Scientist: A loop glutamate stands out on this target, a PRC-barrel domain-containing protein from Streptomycetaceae, because it hydrogen bonds to the starting nanobody through both backbone and side chain.

The target is: MNDIWGYGPASRYSSGMDLTGYKVEARDGHVGKVDDATDEVGSAFVVVNCKPWLIGKHVMLPAGTITVVDAGEETIHVNRTKDEIKNAPEYNPELHRDDPTYRSTLGGYYGSHAR

The starting nanobody is: EVQLLESGGGLVQPGGSLRLSCAASGFTLGDYSMSWVRQAPGKGPEWVSGIDVYNGNTYYADSVKGRFTISRDNSKNTLYLQMNSLRAEDTAVYYCAKLGFNNDPDSRSYRGQGTLVTVSS

Folding the sequences together gives this model.
Amino acid sequence: MNDIWGYGPASRYSSGMDLTGYKVEARDGHVGKVDDATDEVGSAFVVVNCKPWLIGKHVMLPAGTITVVDAGEETIHVNRTKDEIKNAPEYNPELHRDDPTYRSTLGGYYGSHAR
Amino acid sequence: EVQLLESGGGLVQPGGSLRLSCAASGFTLGDYSMSWVRQAPGKGPEWVSGIDVYNGNTYYADSVKGRFTISRDNSKNTLYLQMNSLRAEDTAVYYCAKLGFNNDPDSRSYRGQGTLVTVSS
Repeated sequence: MNDIWGYGPASRYSSGMDLTGYKVEARDGHVGKVDDATDEVGSAFVVVNCKPWLIGKHVMLPAGTITVVDAGEETIHVNRTKDEIKNAPEYNPELHRDDPTYRSTLGGYYGSHAR
Repeated sequence: EVQLLESGGGLVQPGGSLRLSCAASGFTLGDYSMSWVRQAPGKGPEWVSGIDVYNGNTYYADSVKGRFTISRDNSKNTLYLQMNSLRAEDTAVYYCAKLGFNNDPDSRSYRGQGTLVTVSS
């Protein structure tokens, strides 16, 4: 069973780490910086301000997409491409942060073999 | 052209019921996660209810759970919100929303112009 909403054991994430302001790197380039995060069981994610790549846009990344949290460089690494992140269900920070329908849809997107 | 058209709003007394409809055109409603969002005067938008594309599970905000029911009829390409036991705090413009994707204009999130529900004692 693959739980996209939890940090993998190899990620080096420790409970309670403050990831705000960390750089976010996809496999093929810079995504943005972490604006918000939670490690709630079954609902762990980061929200990324995608400036300057996608000005005015935020994305939610489930914790299961994060392969490495590098506290020394204040950087998280995500095992998706920028195109995969850009194609994800559209995130509205005023509505979707606490919306279980959005999380279910996003989890299906990142958890599927179709990217 | 993608369109969402909400209807069924109106003036109702506390404790009353309304059924909102959202007729979809230009896309197949059952291929997307769908939701109801409301916005009271002077407040930001509030997610109310949703139905998930993958398994049809329904979700409700705590403020409406047990009183509201989301459903859809794919043969009519229409989403519904049954609202029972209405309260003054349910007064808002109600929007039907399609959850879309960031970089595809034909798949972007859309909402209609809304339908006003007024619950007045």

Numbering is sequential along each chain, with no antibody scheme. How do the two meet?

Colleague: None of these binders has been made or tested, so all structures and binding effects are predictions. That glutamate, target E90, bonds to binder G100 and S109 in CDR3, which follows the target's K86 to E90 stretch. CDR1 and CDR2 meet the target helix around S104 and T105, while the framework covers target L95, D99 and P100.

Scientist: What impact does D52E have on binding strength?

Colleague: Predicted strength increases, making this the running best. In CDR2, the longer acid still rests against target S104 but loses its hydrogen bond there. Meanwhile, binder N102 and N103 gain bonds to the backbone of target I85 and K86, so the benefit may be indirect.

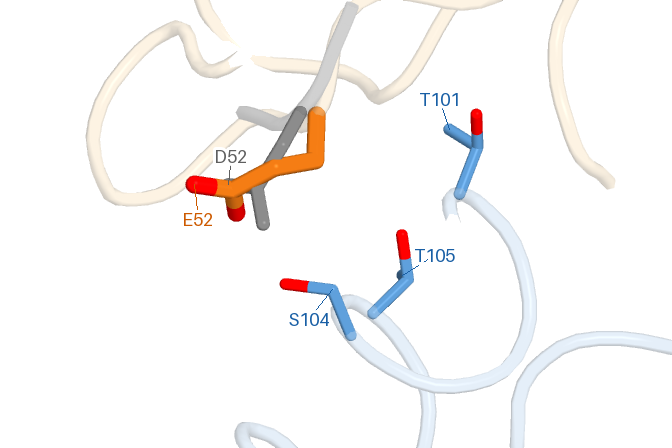
D52E beside target T101, S104 and T105, with the old side chain gray, the new one orange and target residues blue. Each close-up shows one of several predicted models, with close polar atoms joined by dashes; the text follows the consensus of the predictions, so the two can differ.

Scientist: What is the consequence of adding Y32F+N102P?

Colleague: None, by prediction, so the running best stays. Neither ring at binder position 32 makes steady contact. Proline trades N102's hydrogen bonds to the target backbone for packing against target N87 and E90, perhaps an even exchange.

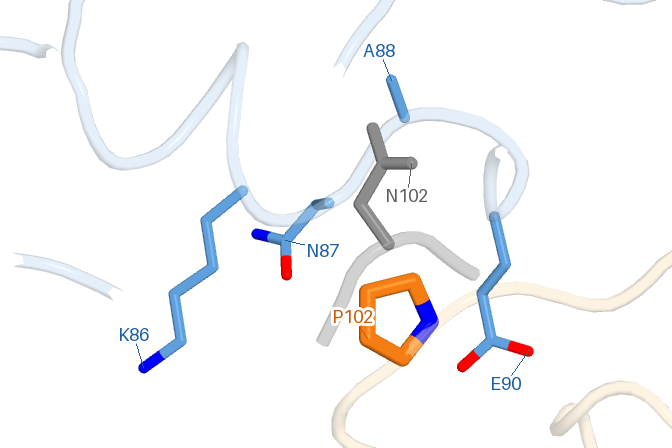
N102P near target K86, N87, A88 and E90, with the old binder overlaid on the new pose.

Scientist: Would you expect Y54K+S107T to destabilise the complex?

Colleague: Yes, severely, and no reliable arrangement is predicted. Binder Y54 lies against target T105 and G108 and bonds to the helix backbone, whereas binder S107 only grazes target E90. Lysine may suit that helix surface poorly, but the two mutations are not separated.

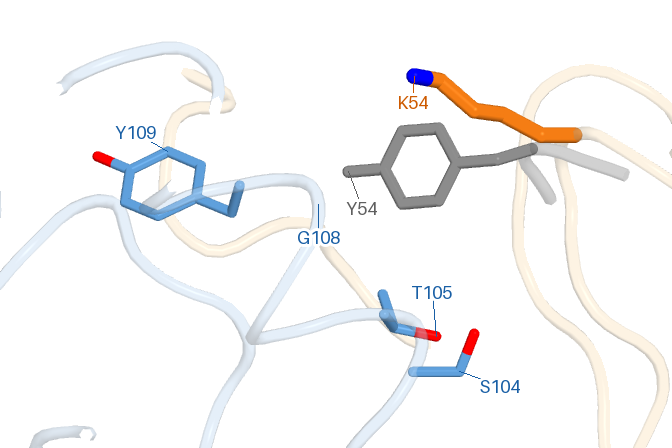
Y54K overlaid on the earlier pose, near target S104, T105, G108 and Y109.

Scientist: Is N102R likely to make the binder stickier?

Colleague: No, it is predicted to be far less sticky, with no clear docking position. Binder N102 bonds to the backbone of target I85, K86, A88 and Y91. Arginine is probably too long for that close fit.

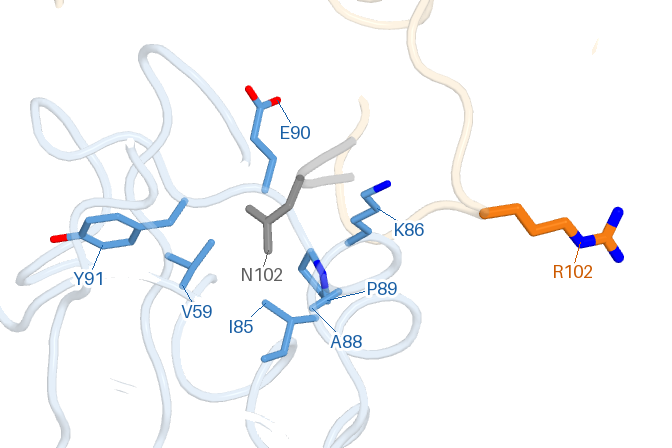
N102R overlaid on the earlier pose, near target I85, K86, A88 and Y91.

Scientist: Does G50E+D106A improve, impair or maintain binding?

Colleague: It greatly impairs predicted binding and leaves the placement uncertain. Binder D106 has no steady partner, but G50 sits at the edge of contact with target T101. A glutamate there may be crowded, and also repelled by target D99.

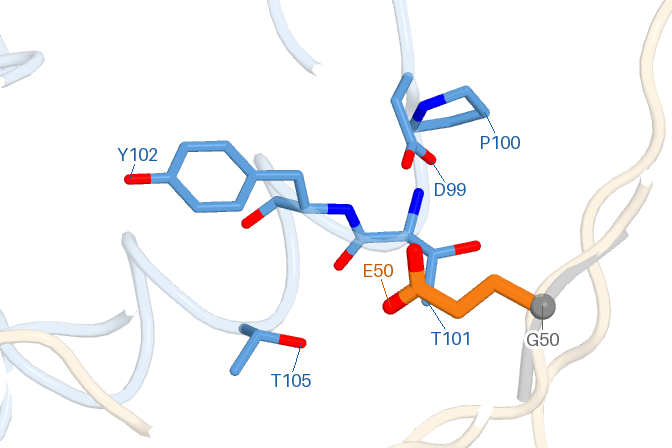
G50E overlaid on the earlier pose, near target D99, P100 and T101.

Scientist: How does E52L+N103Q affect binding strength?

Colleague: Computed strength falls sharply, and no dependable complex emerges. Leucine removes the polar group beside target S104, while glutamine lengthens an amide that bonds to target N87. Either could be responsible.

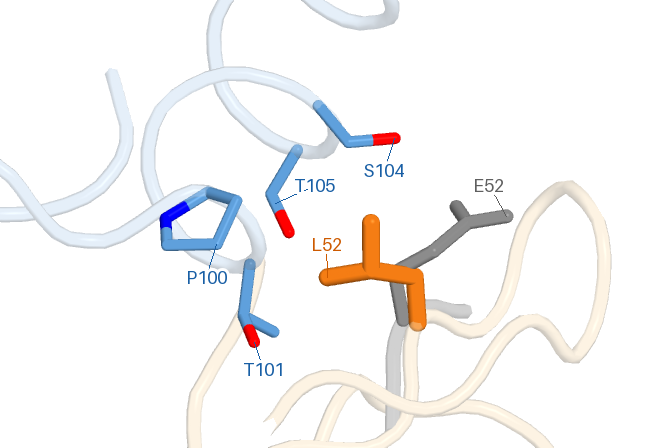
E52L overlaid on the earlier pose, near target T101, S104 and T105.

Scientist: How would you sum up N102V+N103E?

Colleague: A steep predicted decline, without a trustworthy pose. Both binder asparagines hydrogen bond around target K86 and N87. A branched hydrocarbon and a longer acid probably cannot reproduce that network.

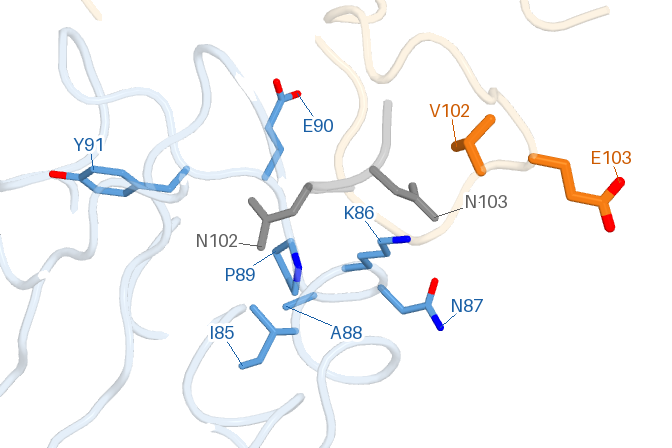
N102V+N103E overlaid on the earlier pose, along target I85 to Y91.

Scientist: Would G100N destabilise the complex?

Colleague: Yes, the modelled complex is less stable. The backbone bond to target E90 survives, but the new side chain adds no contact, and binder V37 loses target L95. Glycine's flexibility may help the nanobody settle.

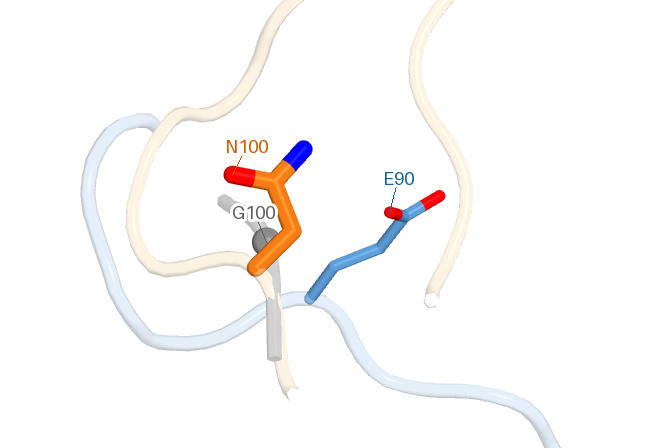
G100N beside target E90.

Scientist: Does G50L+L99N make the binder stickier?

Colleague: No, it is expected to be much less sticky, and it docks differently. Binder L99 nestles against target P89, Y102 and T105, whereas asparagine holds nothing steadily, and binder L50 merely brushes target L95. Lost hydrophobic packing and added bulk could both contribute.

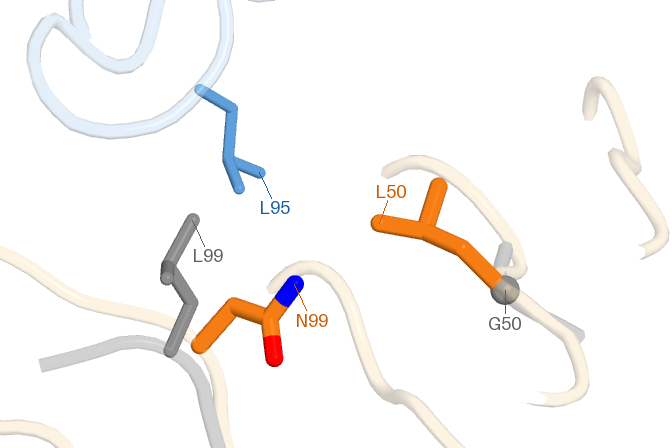
G50L+L99N with target L95, the old binder overlaid on the new pose.

Scientist: What is your estimate for Y54N+L99Y?

Colleague: It improves predicted binding and joins D52E in the running best. Binder Y99 packs against target H96, D99, T101 and Y102 and hydrogen bonds to that aspartate. Binder N54 largely lets go of the helix, while E52 gains a bond to target S104 and packing on T105. The new tyrosine's ring and hydroxyl plausibly explain the gain, though no mutant isolates it.

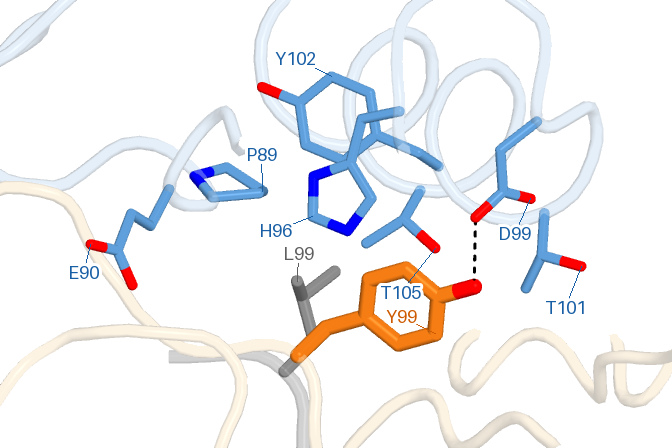
L99Y among target H96, D99, T101 and Y102.

Scientist: What does G50A+I51V do to binding strength?

Colleague: Predicted strength drops greatly, with no settled pose. Both original residues only skim target T101, so lost contacts explain little. Even these small changes may distort the base of CDR2.

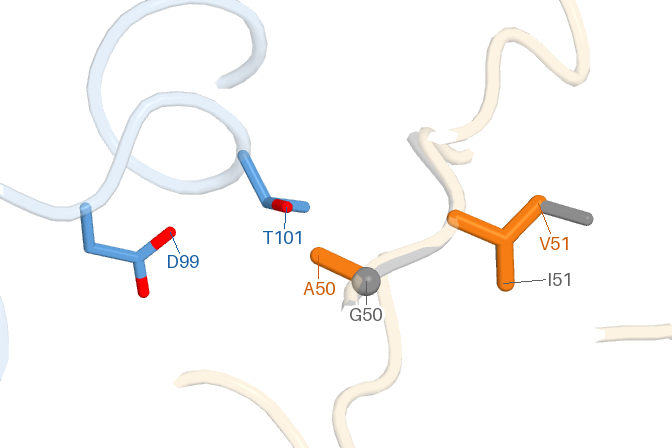
G50A+I51V overlaid on the earlier pose, near target D99 and T101.

Scientist: And G50V alone, in brief?

Colleague: A large computed decline, again with uncertain docking. This isolates binder position 50, and suggests there is little room for a side chain beside target T101. That fits the glutamate, leucine and alanine mutants too.

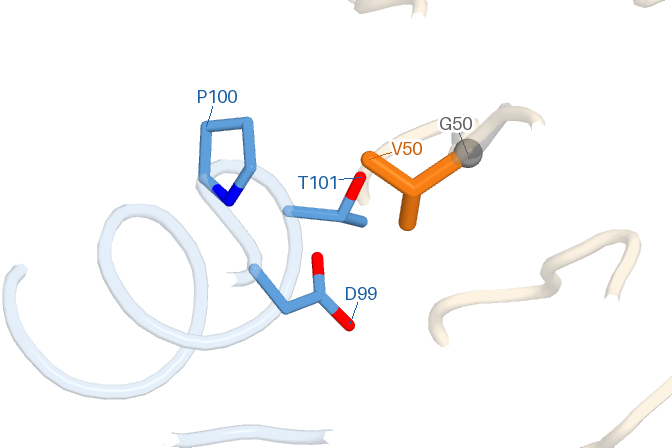
G50V overlaid on the earlier pose, near target D99, P100 and T101.

Scientist: Would you expect Y59L+N102D to destabilise the complex?

Colleague: Yes, that is the prediction. Binder L59 keeps target P100 and T101 but loses tyrosine's packing and hydrogen bond at S104. Binder D102 loses asparagine's bonds to the target backbone, and N103 loses its bond to target N87. Binder V37 also leaves target L95, and a new bond from binder W47 to target T101 apparently cannot compensate.

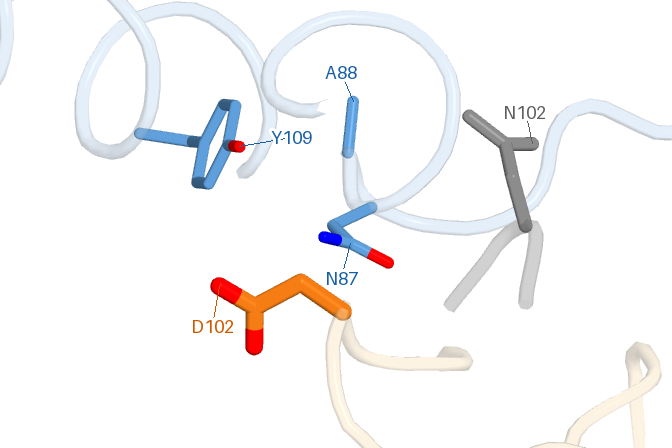
N102D near target N87, A88 and Y109, with the old binder overlaid on the new pose.

Scientist: Is N103D likely to be stickier?

Colleague: No, far less sticky by prediction, with no convincing placement. Binder N103 bonds to target N87 and the backbone of K86. Aspartate is similar in size, so the likely problem is its charge or the missing amide donor.

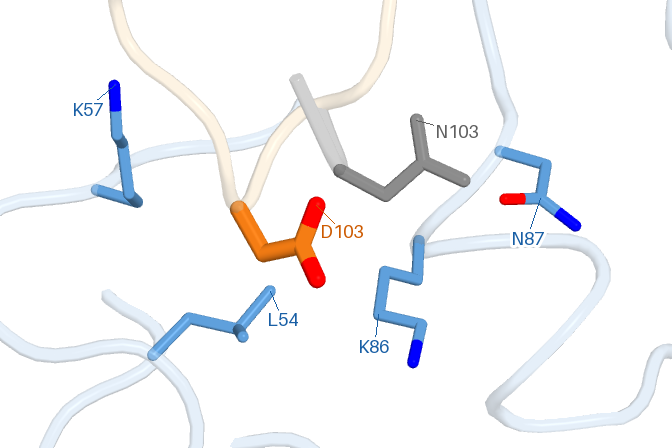
N103D near target L54, K57, K86 and N87.

Scientist: Does N102P+D106S improve, impair or maintain binding?

Colleague: It improves modelled binding, and both mutations enter the running best. Proline again swaps hydrogen bonds for packing on target N87 and E90, and may stiffen CDR3. Binder position 106 makes no steady contact either way. Since N102P was neutral alongside Y32F, the gain may depend on D106S or the changed background, and the contacts do not settle it.

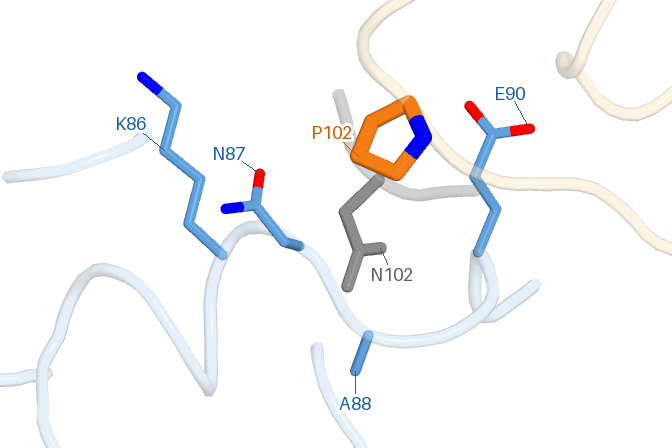
N102P near target K86, N87, A88 and E90, with the old binder overlaid on the new pose.

Scientist: What is the impact of F101N+R108K?

Colleague: Predicted binding strength decreases. Binder F101 covers target A88 and P89, while asparagine finds no lasting contact. Binder G100 loses its backbone bond to target E90, and P102 shifts onto target P89 and Y109. Binder position 108 hardly reaches the target with either residue, so the missing ring is the likelier cause.

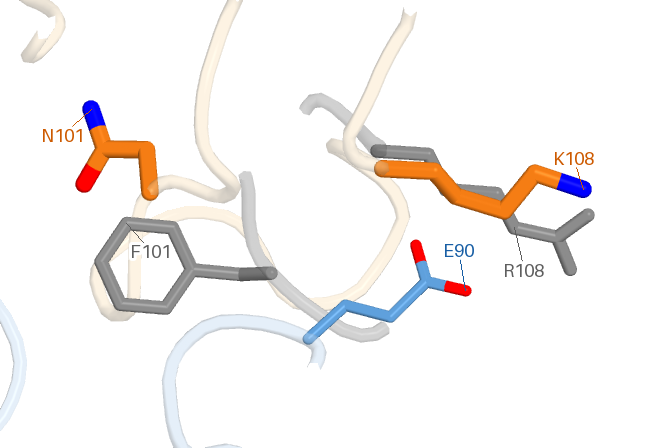
F101N+R108K near target E90, with the old binder overlaid on the new pose.

Scientist: What is the short verdict on S33Y+Y59F?

Colleague: A major predicted decline, with no reliable pose. Binder S33 bonds to target T105, where tyrosine may be too bulky, and phenylalanine at binder position 59 lacks the hydroxyl for bonding to target S104. Their shares are unknown.

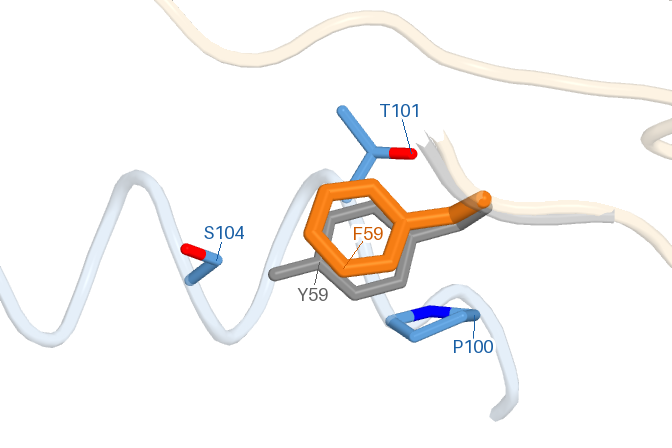
Y59F overlaid on the earlier pose, near target P100, T101 and S104.

Scientist: Would P102A destabilise the complex?

Colleague: Yes, computed stability falls. Alanine only brushes target N87 and E90, where proline packs. Proline's extra surface, its rigidity or both probably matter here.

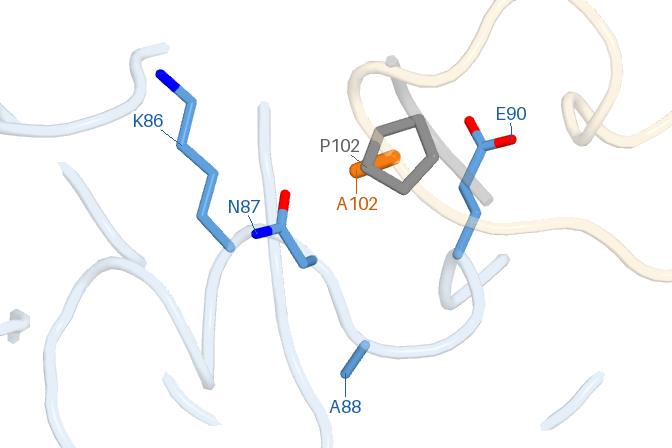
P102A near target K86, N87, A88 and E90.

Scientist: Which design is best overall?

Colleague: The one carrying D52E+Y54N+L99Y+N102P+D106S. It is predicted to bind far better than the start, with a confidently modelled interface.

Its sequence is: EVQLLESGGGLVQPGGSLRLSCAASGFTLGDYSMSWVRQAPGKGPEWVSGIEVNNGNTYYADSVKGRFTISRDNSKNTLYLQMNSLRAEDTAVYYCAKYGFPNDPSSRSYRGQGTLVTVSS

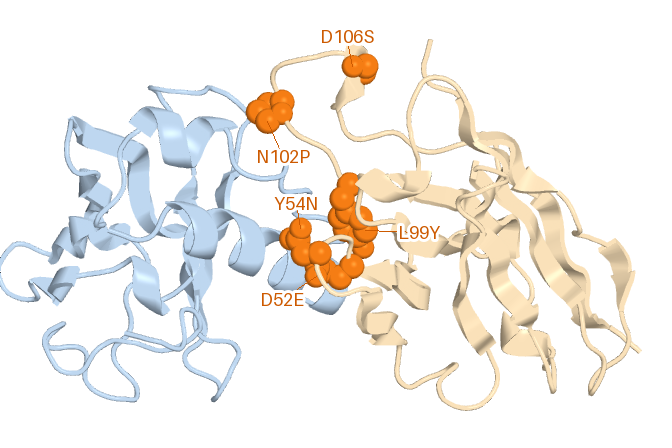
The final complex, with the target pale blue, the binder pale orange and side chains that differ from the start as orange spheres.

Scientist: So what does this target want from a binder?

Colleague: Along target N87 to E90, the predictions favor a closely fitting CDR3: G100 for a backbone bond, F101 and P102 for ring packing, and S109 for bonds to the glutamate. Binder Y99, introduced together with N54, supplies an aromatic ring and hydroxyl near target H96, D99 and Y102. Target S104 and T105 suit hydrogen bonding partners, namely binder S33, E52 and Y59. Framework V37, P45 and W47 add hydrophobic cover, though no mutant probes them.

The predictions also favor keeping glycine at binder position 50 and asparagine at 103, and avoiding asparagine at 100 and arginine or alanine at 102. With less certainty, because those mutations come in pairs, they favor keeping position 33 small and retaining F101's ring and Y59's hydroxyl.